# Mutating a nanobody against a Paenibacillus DUF3219 protein

The target is a DUF3219 domain-containing protein from Paenibacillus, possibly just one domain of it.

Target sequence: MTHSDTPVLIRLGDLEIQATQYEDKLFSPSGNSSEPERKWISFDFVITGGQEYHDVTTLLYHPTVEVQVPDRQLQFQAAVHNYFTSVPRLEKDSDTVDVHLELIETIPSNG

The site spans a helix (Y53 to Y61), the loop after it and a neighboring strand (A79 to T85), with R38 and I107 among its other residues.

Starting nanobody: QVQLVESGGGLVRTGGSLRLSCAASGSHSHIHLAKWYRQAPGLQREWIATILINGDTEYASSVEGRFTGSRENEETVYLYLNNLEPEDTAVYYCEVSLFPLGPSYWGQGTQVTVSS

Backbone model:
């Protein structure tokens, strides 16, 4: 498990995100599973304004998204694993939404 | 108004099977992220399964190999409970999000009771 105190650049598809509270690890199934370990990332970021909110939510509707974390030399296809928001009211263009997002590497398809 | 309905619970003998369903209806009833939980009397709610938008599934170790989650369609997910034991007795809940970064919705729960 790795942590960073400085902002980390994450690319999700074509979007660039400055992330805080960034962690990555290899996600392991339970101890008796033979499934392969999967890359997993967890981070916080801030969305400002309705256009950014739309762009992020549109991207996350996809079953998979390409993740790049250049500072960690990570690149993988992922699915949304979990999220939550601290939802302030968006009354002006300067309004923000605090987001927690987790992404997990997709399992190679058998079909 | 979104409505989320769990069903499929009941009384079953040890070793039996049930299929639980969680169906969303109303506007914006396309399930994005779905999770199953259970809660026995006097215990904390326990996460047991997650069904991702791409169809991948994850399970708690307590149920792995016995329970199977699946996505039926955009509005409905299932949890298949196999080889049930008395320890599986609980109220089973689903929690869904209907769009990315959206709020969670919970069903009322469906009771599963496993007899000796």
């Amino acid at each position: 498990m790795t942590h960073s105190d400085t902002p980390v650049l994450i690319r999700l598809g074509d979007l660039e995100i400055q992330a805080t509270q960034y962690e990555d690890k290899l996600f392991s199934p339970s101890g008796n599973s033979s499934e392969p370990e999967r890359k997993w990332i967890s981070f916080d970021f801030v969305i400002t304004g309705g256009q950014e909110y739309h762009d992020v939510t549109t991207l996350l509707y996809h079953p998979t998204v390409e993740v790049q974390v250049p500072d960690r030399q990570l690149q993988f296809q992922a699915a949304v694993h979990n999220y939550f928001t601290s939802v302030p009211r968006l009354e002006k263009d300067s309004d923000t939404v605090d987001v927690h997002l987790e992404l997990i590497e997709t399992i190679p398809s058998n079909g | 108004q979104v409505q989320l309905v769990e069903s499929g619970g009941g009384l079953v003998r040890t070793g039996g099977s049930l299929r639980l369903s969680c169906a969303a209806s109303g506007s914006h009833s396309h399930i994005h992220l779905a999770k199953w939980y259970r809660q026995a009397p006097g215990l904390q709610r326990e996460w047991i399964a997650t069904i991702l938008i791409n169809g991948d599934t994850e399970y708690a170790s307590s149920v792995e190999g016995r329970f199977t989650g699946s996505r039926e369609n955009e509005e409905t997910v299932y949890l298949y409970l196999n080889n049930l034991e008395p320890e599986d007795t609980a109220v089973y809940y689903c929690e869904v999000s209907l769009f990315p970064l959206g709020p969670s919705y919970w069903g009322q729960g469906t009771q599963v009771t496993v007899s000796s």

Numbering is sequential along each chain. All structures and outcomes here are computed, and none has been confirmed by experiment. Mutations are in the binder, and each variant is compared with the parent, the best design so far.

## H32Y

Does H32Y strengthen the binder's hold? Yes, predicted binding improves. In CDR1, histidine lies against the target's V80 and hydrogen-bonds to Y83 and the L60 backbone. Tyrosine keeps V80 and the backbone bond, trading Y83 for contact with L60 and Y61, while the binder's S97 and G102 gain hydrogen bonds to Y83. The larger ring probably covers this hydrophobic patch better. H32Y joins the parent.

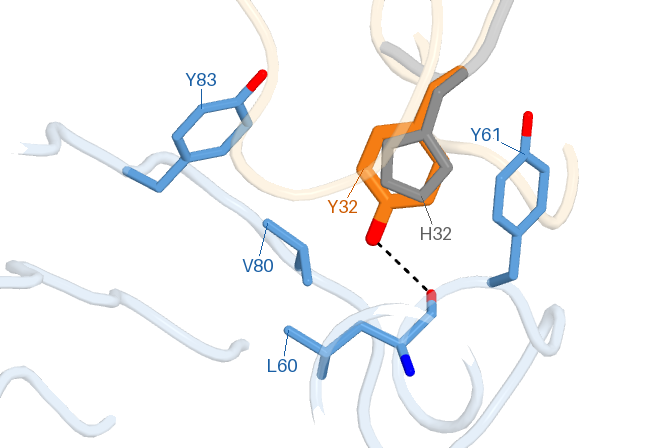
H32Y beside target L60, Y61, V80 and Y83, with the old side chain gray, the new one orange and target residues blue. In every panel, a dashed line is a polar contact in that particular model; the text follows the consensus of the predictions, so the two can differ.

## N54I+L98I

Is N54I+L98I likely to hurt the interaction? Yes, badly. In CDR2, I54 keeps asparagine's contact with target P63 and adds T106, but CDR3 position 98 loses its backbone hydrogen bond to Y61. The binder's D56 also leaves target I107, and its E58 loses a salt bridge to R38. These polar losses may outweigh the added packing.

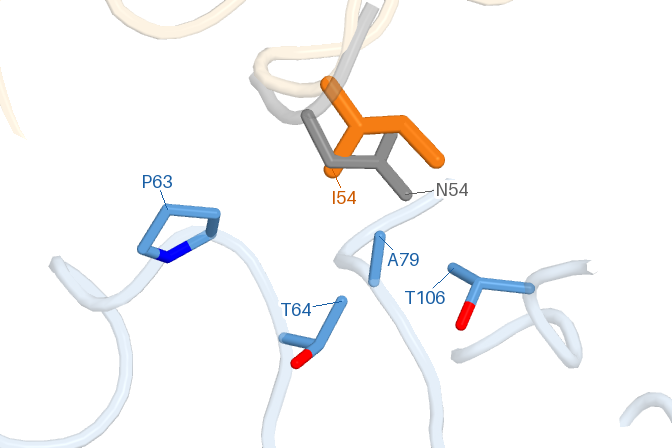
N54I with target P63, T64, A79 and T106.

## L52W+I53V

Does L52W+I53V make a better binder? No, the prediction is far worse. In the parent's CDR2, L52 grazes target A79, V80, H81 and I104, and I53 rests against P63. The variant cannot be placed reliably, so crowding by tryptophan and lost packing from valine are only guesses.

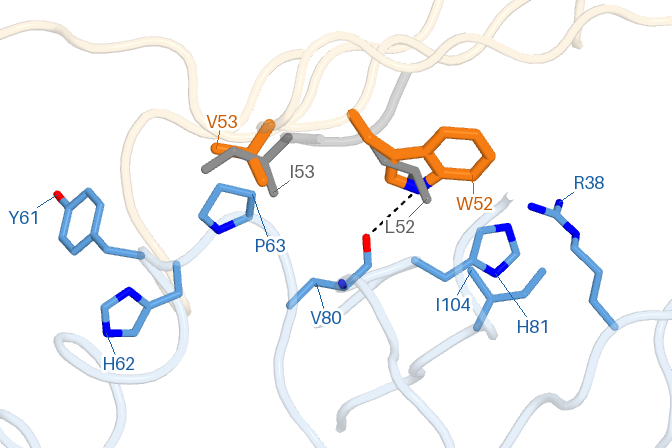
L52W+I53V with target P63, V80, H81 and I104.

## P103R

Does P103R tighten the grip? No, modelled binding is much weaker. This CDR3 proline has no stable target contact, and arginine only brushes F84. Yet the binder shifts, and despite some new packing, its K35 loses a hydrogen bond to target N82 and its D56 leaves I107. Proline may be holding the loop in shape.

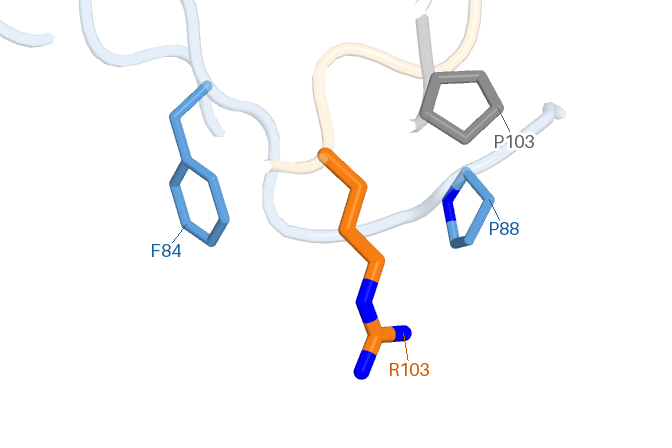
P103R with target F84 and P88.

## T57D

Should we expect T57D to do harm? Yes, a great deal. The CDR2 threonine skims target R38, but aspartate forms no lasting contact, despite its complementary charge. The binder's Y32 loses contact with L60, I53 with P63, and D56 its bond to I107. A new charge between D56 and E58 may unsettle the loop.

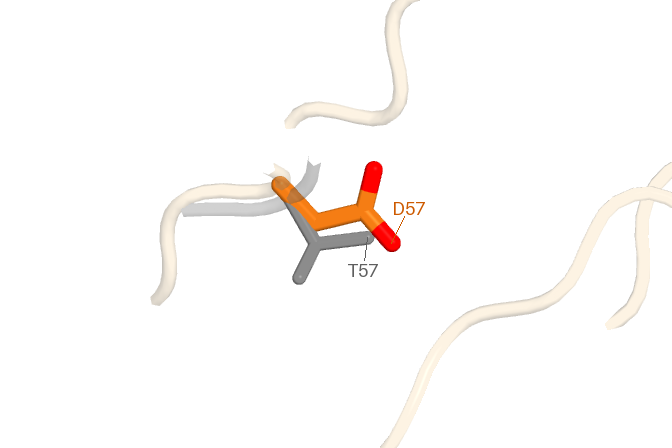
T57D, with the old binder laid onto the new pose and no target residue close enough to draw.

## D56S

Is the binder better with D56S? No, it is predicted to be worse. The CDR2 aspartate sits against target I107 and hydrogen-bonds to its backbone. Serine does neither, and the binder's E58 loses its hydrogen bond to H81. Aspartate's shape and acceptor oxygens seem to suit this edge of the site.

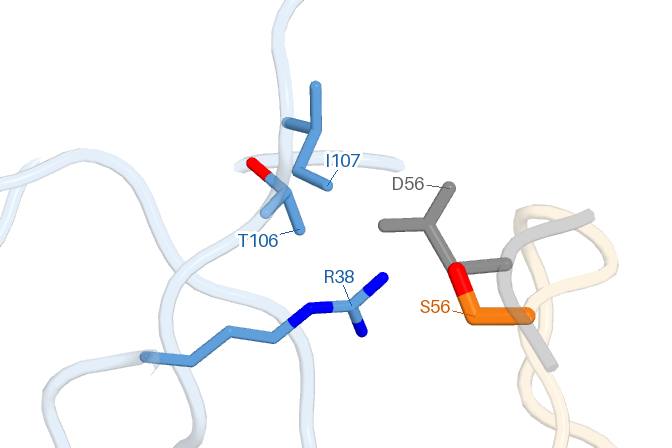
D56S with target R38, T106 and I107.

## K35Y+S97I

Does K35Y+S97I strengthen binding? No, it is computed to be far weaker, and the binder finds no convincing position. In the parent, K35 in CDR1 hydrogen-bonds to target N82, and S97 in CDR3 to Y83. Isoleucine's side chain cannot hydrogen-bond and tyrosine's is bulky and rigid, so either could be responsible.

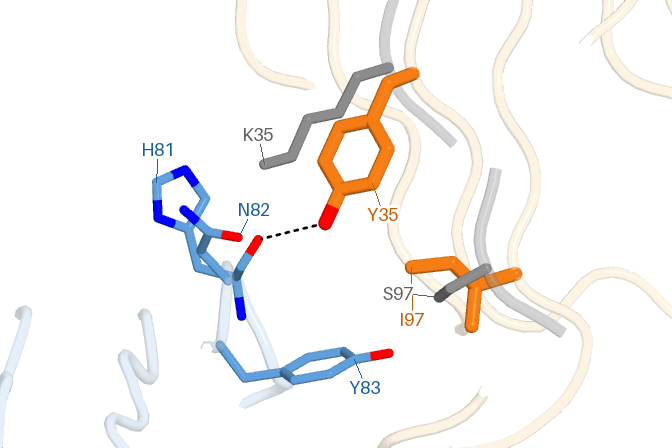
K35Y+S97I with target H81, N82 and Y83.

## P100F

Is P100F likely to damage the interaction? Yes, severely. This CDR3 proline nestles against T57, L60 and Y61 on the target helix. With phenylalanine, no trustworthy complex emerges. A compact ring that also restrains the backbone probably suits this spot better than a large aromatic.

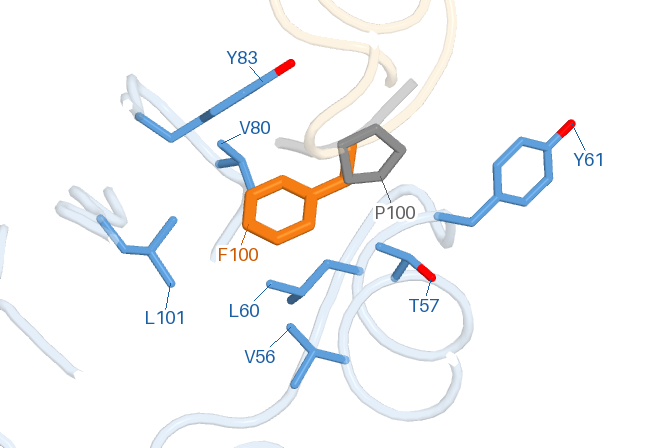
P100F with target T57, L60, Y61 and Y83.

## L98F

Does L98F improve the binder? No, the prediction is about the same. This CDR3 leucine hydrogen-bonds to target Y61 through its backbone, while phenylalanine keeps only a glancing contact. Neither that bond nor the extra bulk appears decisive, and the parent keeps leucine.

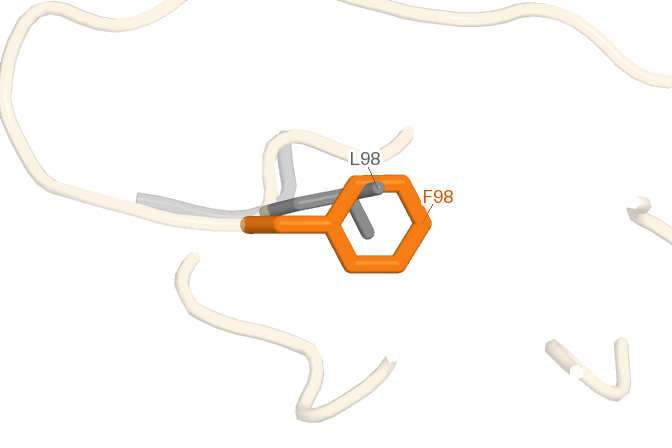
L98F, with no target residue close enough to draw.

## D56V+G102M

Does D56V+G102M give a firmer hold? No, predicted binding weakens. In CDR3, M102 keeps glycine's backbone bond to target Y83 and adds contact with Y53. In CDR2, valine gives up I107 and only grazes R38, whose salt bridge to the binder's E58 disappears. Given D56S, losing aspartate is the likelier cause.

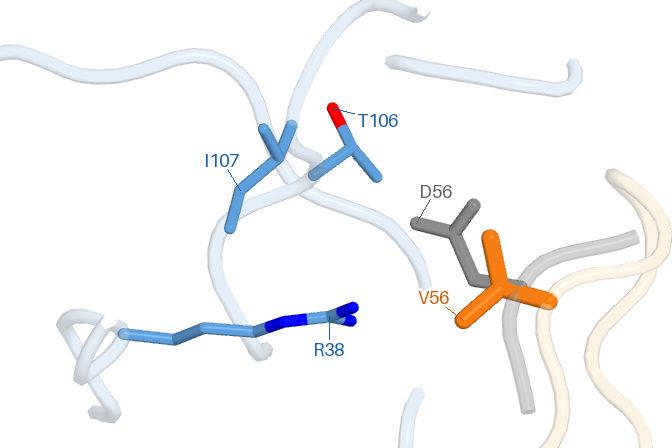
D56V with target R38, T106 and I107.

## L52Y+D56F

Would L52Y+D56F be expected to hurt? Yes, substantially. Y52 presses against target V80 and H81 more closely than leucine does and hydrogen-bonds to H81, while F56 trades I107 for R38. But the binder's E58 loses its salt bridge, and hydrogen bonds from its E64 to S30 and its F99 to Y83 vanish. Fitting both rings may disturb the wider interface.

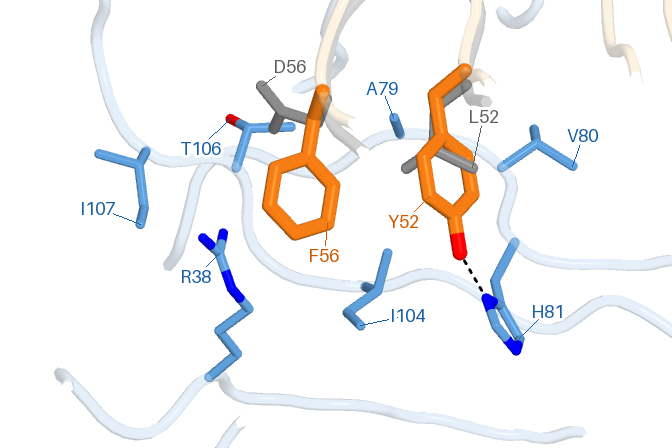
L52Y+D56F with target R38, V80, H81 and I107.

## F99Y

Does F99Y make a better binder? No, it is modelled as much the same. Both CDR3 residues lean on target Y61 and hydrogen-bond to Y83 through the backbone. The added hydroxyl finds no target partner, and phenylalanine stays.

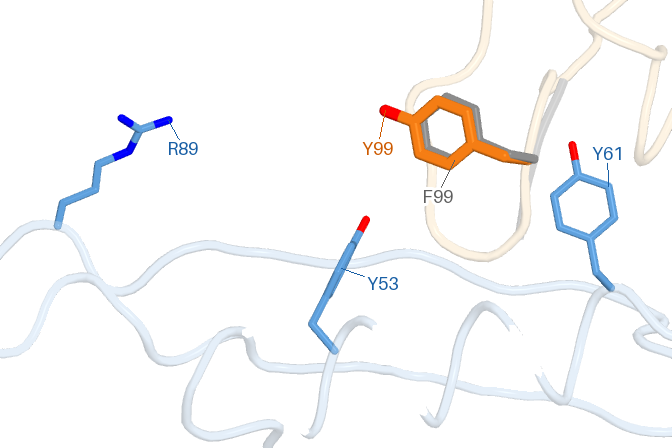
F99Y with target Y53, Y61 and R89.

## P100G+G102Y

Does P100G+G102Y strengthen the hold? No, predicted binding falls sharply, with no dependable placement. In the parent's CDR3, P100 meets the target helix and G102's backbone bonds to Y83. Losing proline's packing and rigidity is a plausible cause, though tyrosine's bulk could contribute.

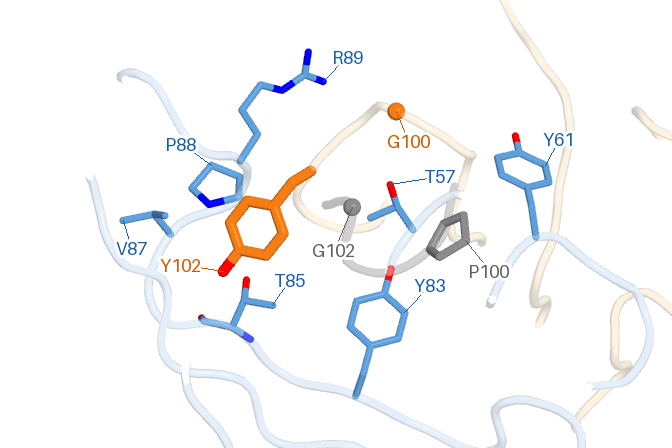
P100G+G102Y laid onto the earlier design's pose, with target T57, Y61, Y83 and T85.

## L52F+P100F

Is L52F+P100F likely to be harmful? Yes, very. Rings replace the leucine near target V80 and the proline against the helix, and the binder's position becomes uncertain. P100F does this alone, so the variant says little about L52F.

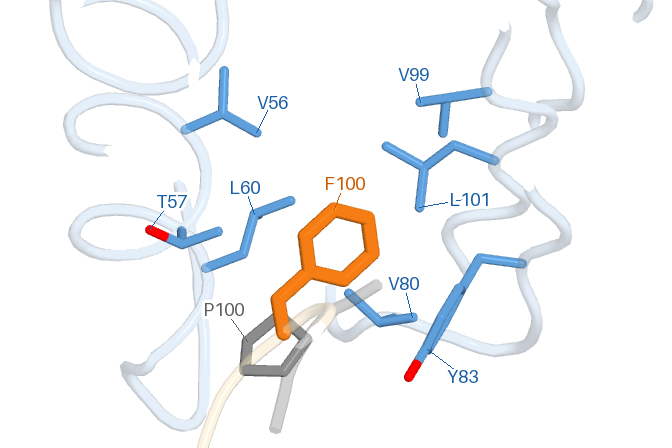
P100F with target T57, L60, V80 and Y83.

## N54I+P103I

Is N54I+P103I an improvement? No, the computed result is far worse, without a credible complex. It replaces the CDR2 asparagine against target P63 and the proline that may shape CDR3. Both positions have already featured in poor variants, so neither can be singled out.

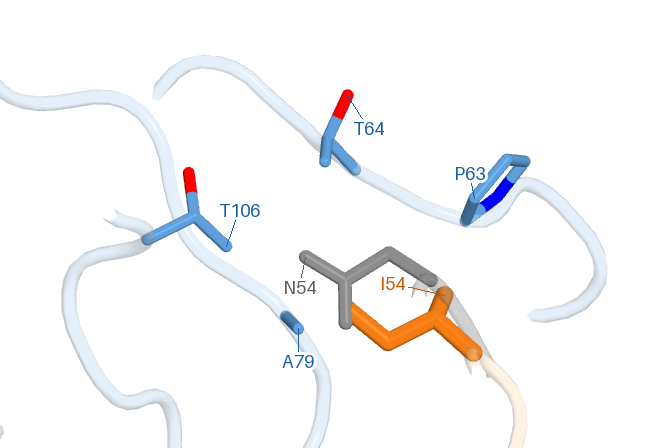
N54I with target P63, T64, A79 and T106.

## F99W

Does F99W strengthen binding? No, predicted binding stays roughly level. Tryptophan keeps phenylalanine's contact with target Y61 and backbone bond to Y83. The binder's E58 gains packing with H81 and its L101 a backbone bond to Y53, without clear benefit. Any of these aromatics seems to serve, and F99 remains.

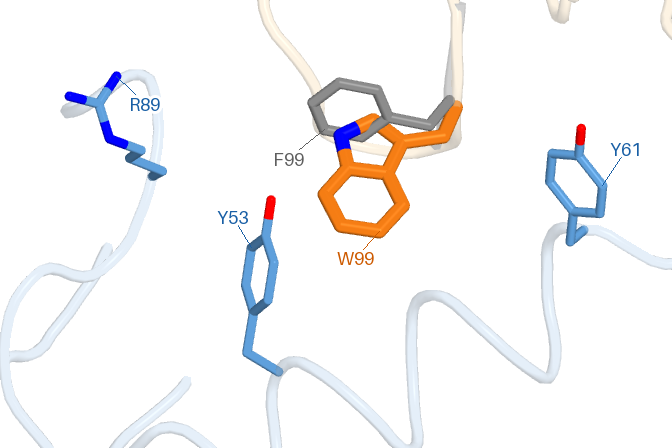
F99W with target Y53, Y61 and R89.

## H28I+L52F

Should H28I+L52F be expected to weaken the interaction? Yes, greatly. CDR1 position 28 has no stable target contact before or after. F52 sits more firmly than leucine against target V80 and H81, while the binder's E58 loses its salt bridge to R38. A rigid ring may fit poorly, but the contacts do not fully explain the drop.

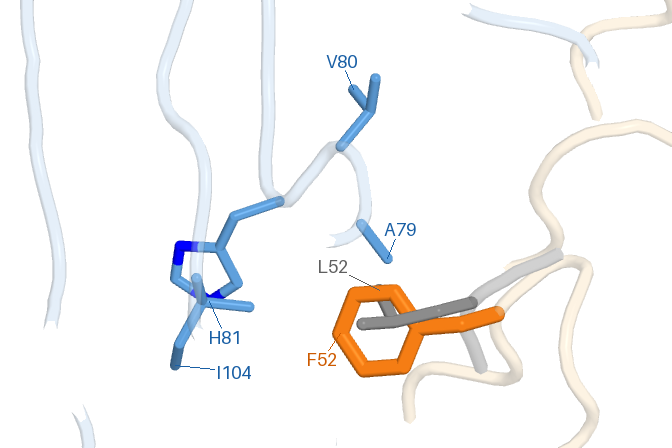
L52F with target A79, V80, H81 and I104.

## L52M+G102Q

Does L52M+G102Q make a better binder? Yes, the prediction improves. M52 settles against target A79, V80, H81 and I104, which leucine only grazes. Q102 keeps glycine's backbone bond to Y83 and adds a hydrogen bond to Y53. The binder's E58 also gains packing with H81, and its F99 with target T57. Flexible methionine plausibly molds to the strand surface, while glutamine's amide suits a tyrosine hydroxyl. Neither is tested alone, and both are carried forward.

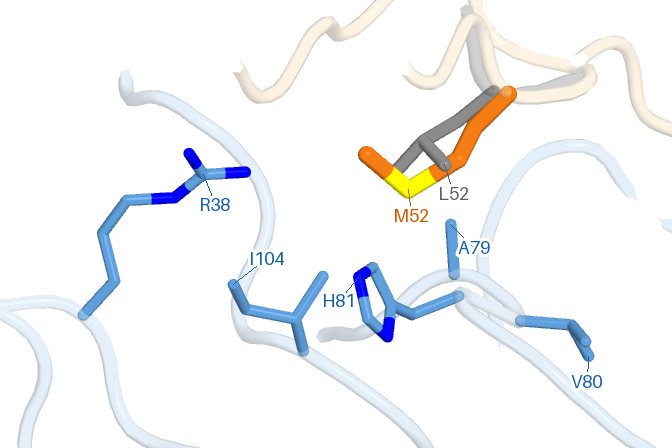
L52M with target R38, A79, V80, H81 and I104.

## The resulting nanobody

The best design is H32Y+L52M+G102Q. It is predicted to bind far better than the starting nanobody, with a confidently modelled interface.

Final sequence: QVQLVESGGGLVRTGGSLRLSCAASGSHSHIYLAKWYRQAPGLQREWIATIMINGDTEYASSVEGRFTGSRENEETVYLYLNNLEPEDTAVYYCEVSLFPLQPSYWGQGTQVTVSS

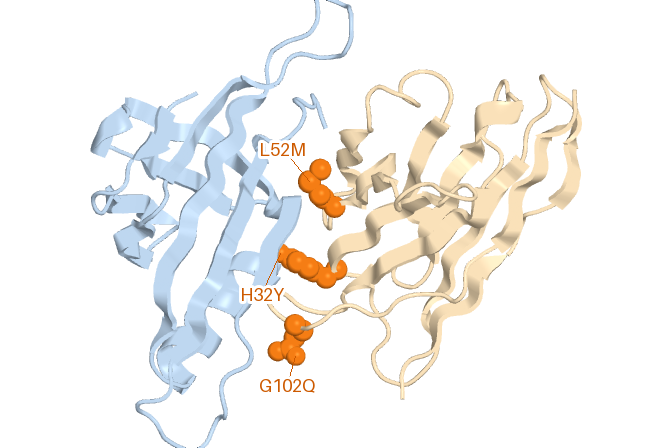
The final complex, with the target pale blue, the binder pale orange and side chains that differ from the start as orange spheres.

## What this target wants

The predictions favor hydrophobic coverage of the target's helix and neighboring strand, especially L60, Y61, V80 and Y83. On the binder, that means tyrosine at 32, compact proline at 100, an aromatic at 99 and the unchanged L101, which spans helix and strand. Flexible methionine at 52 and polar glutamine at 102 are favored as a pair.

Around this core, the models favor keeping the binder's hydrogen bonds: D56 to the target's I107 backbone, and K35 and S97 to N82 and Y83, though those last two are only mutated together. The salt bridge from binder E58 to target R38 disappears in several poor variants, but the final design lacks it too, so it seems dispensable.

The predictions argue against replacing the binder's D56, P100 or P103, or putting aspartate at 57. Aromatics at 52 and isoleucine at 54 also appear only in much worse variants, though always alongside another mutation. Extra contact at one position is a poor guide when the surrounding interface comes loose.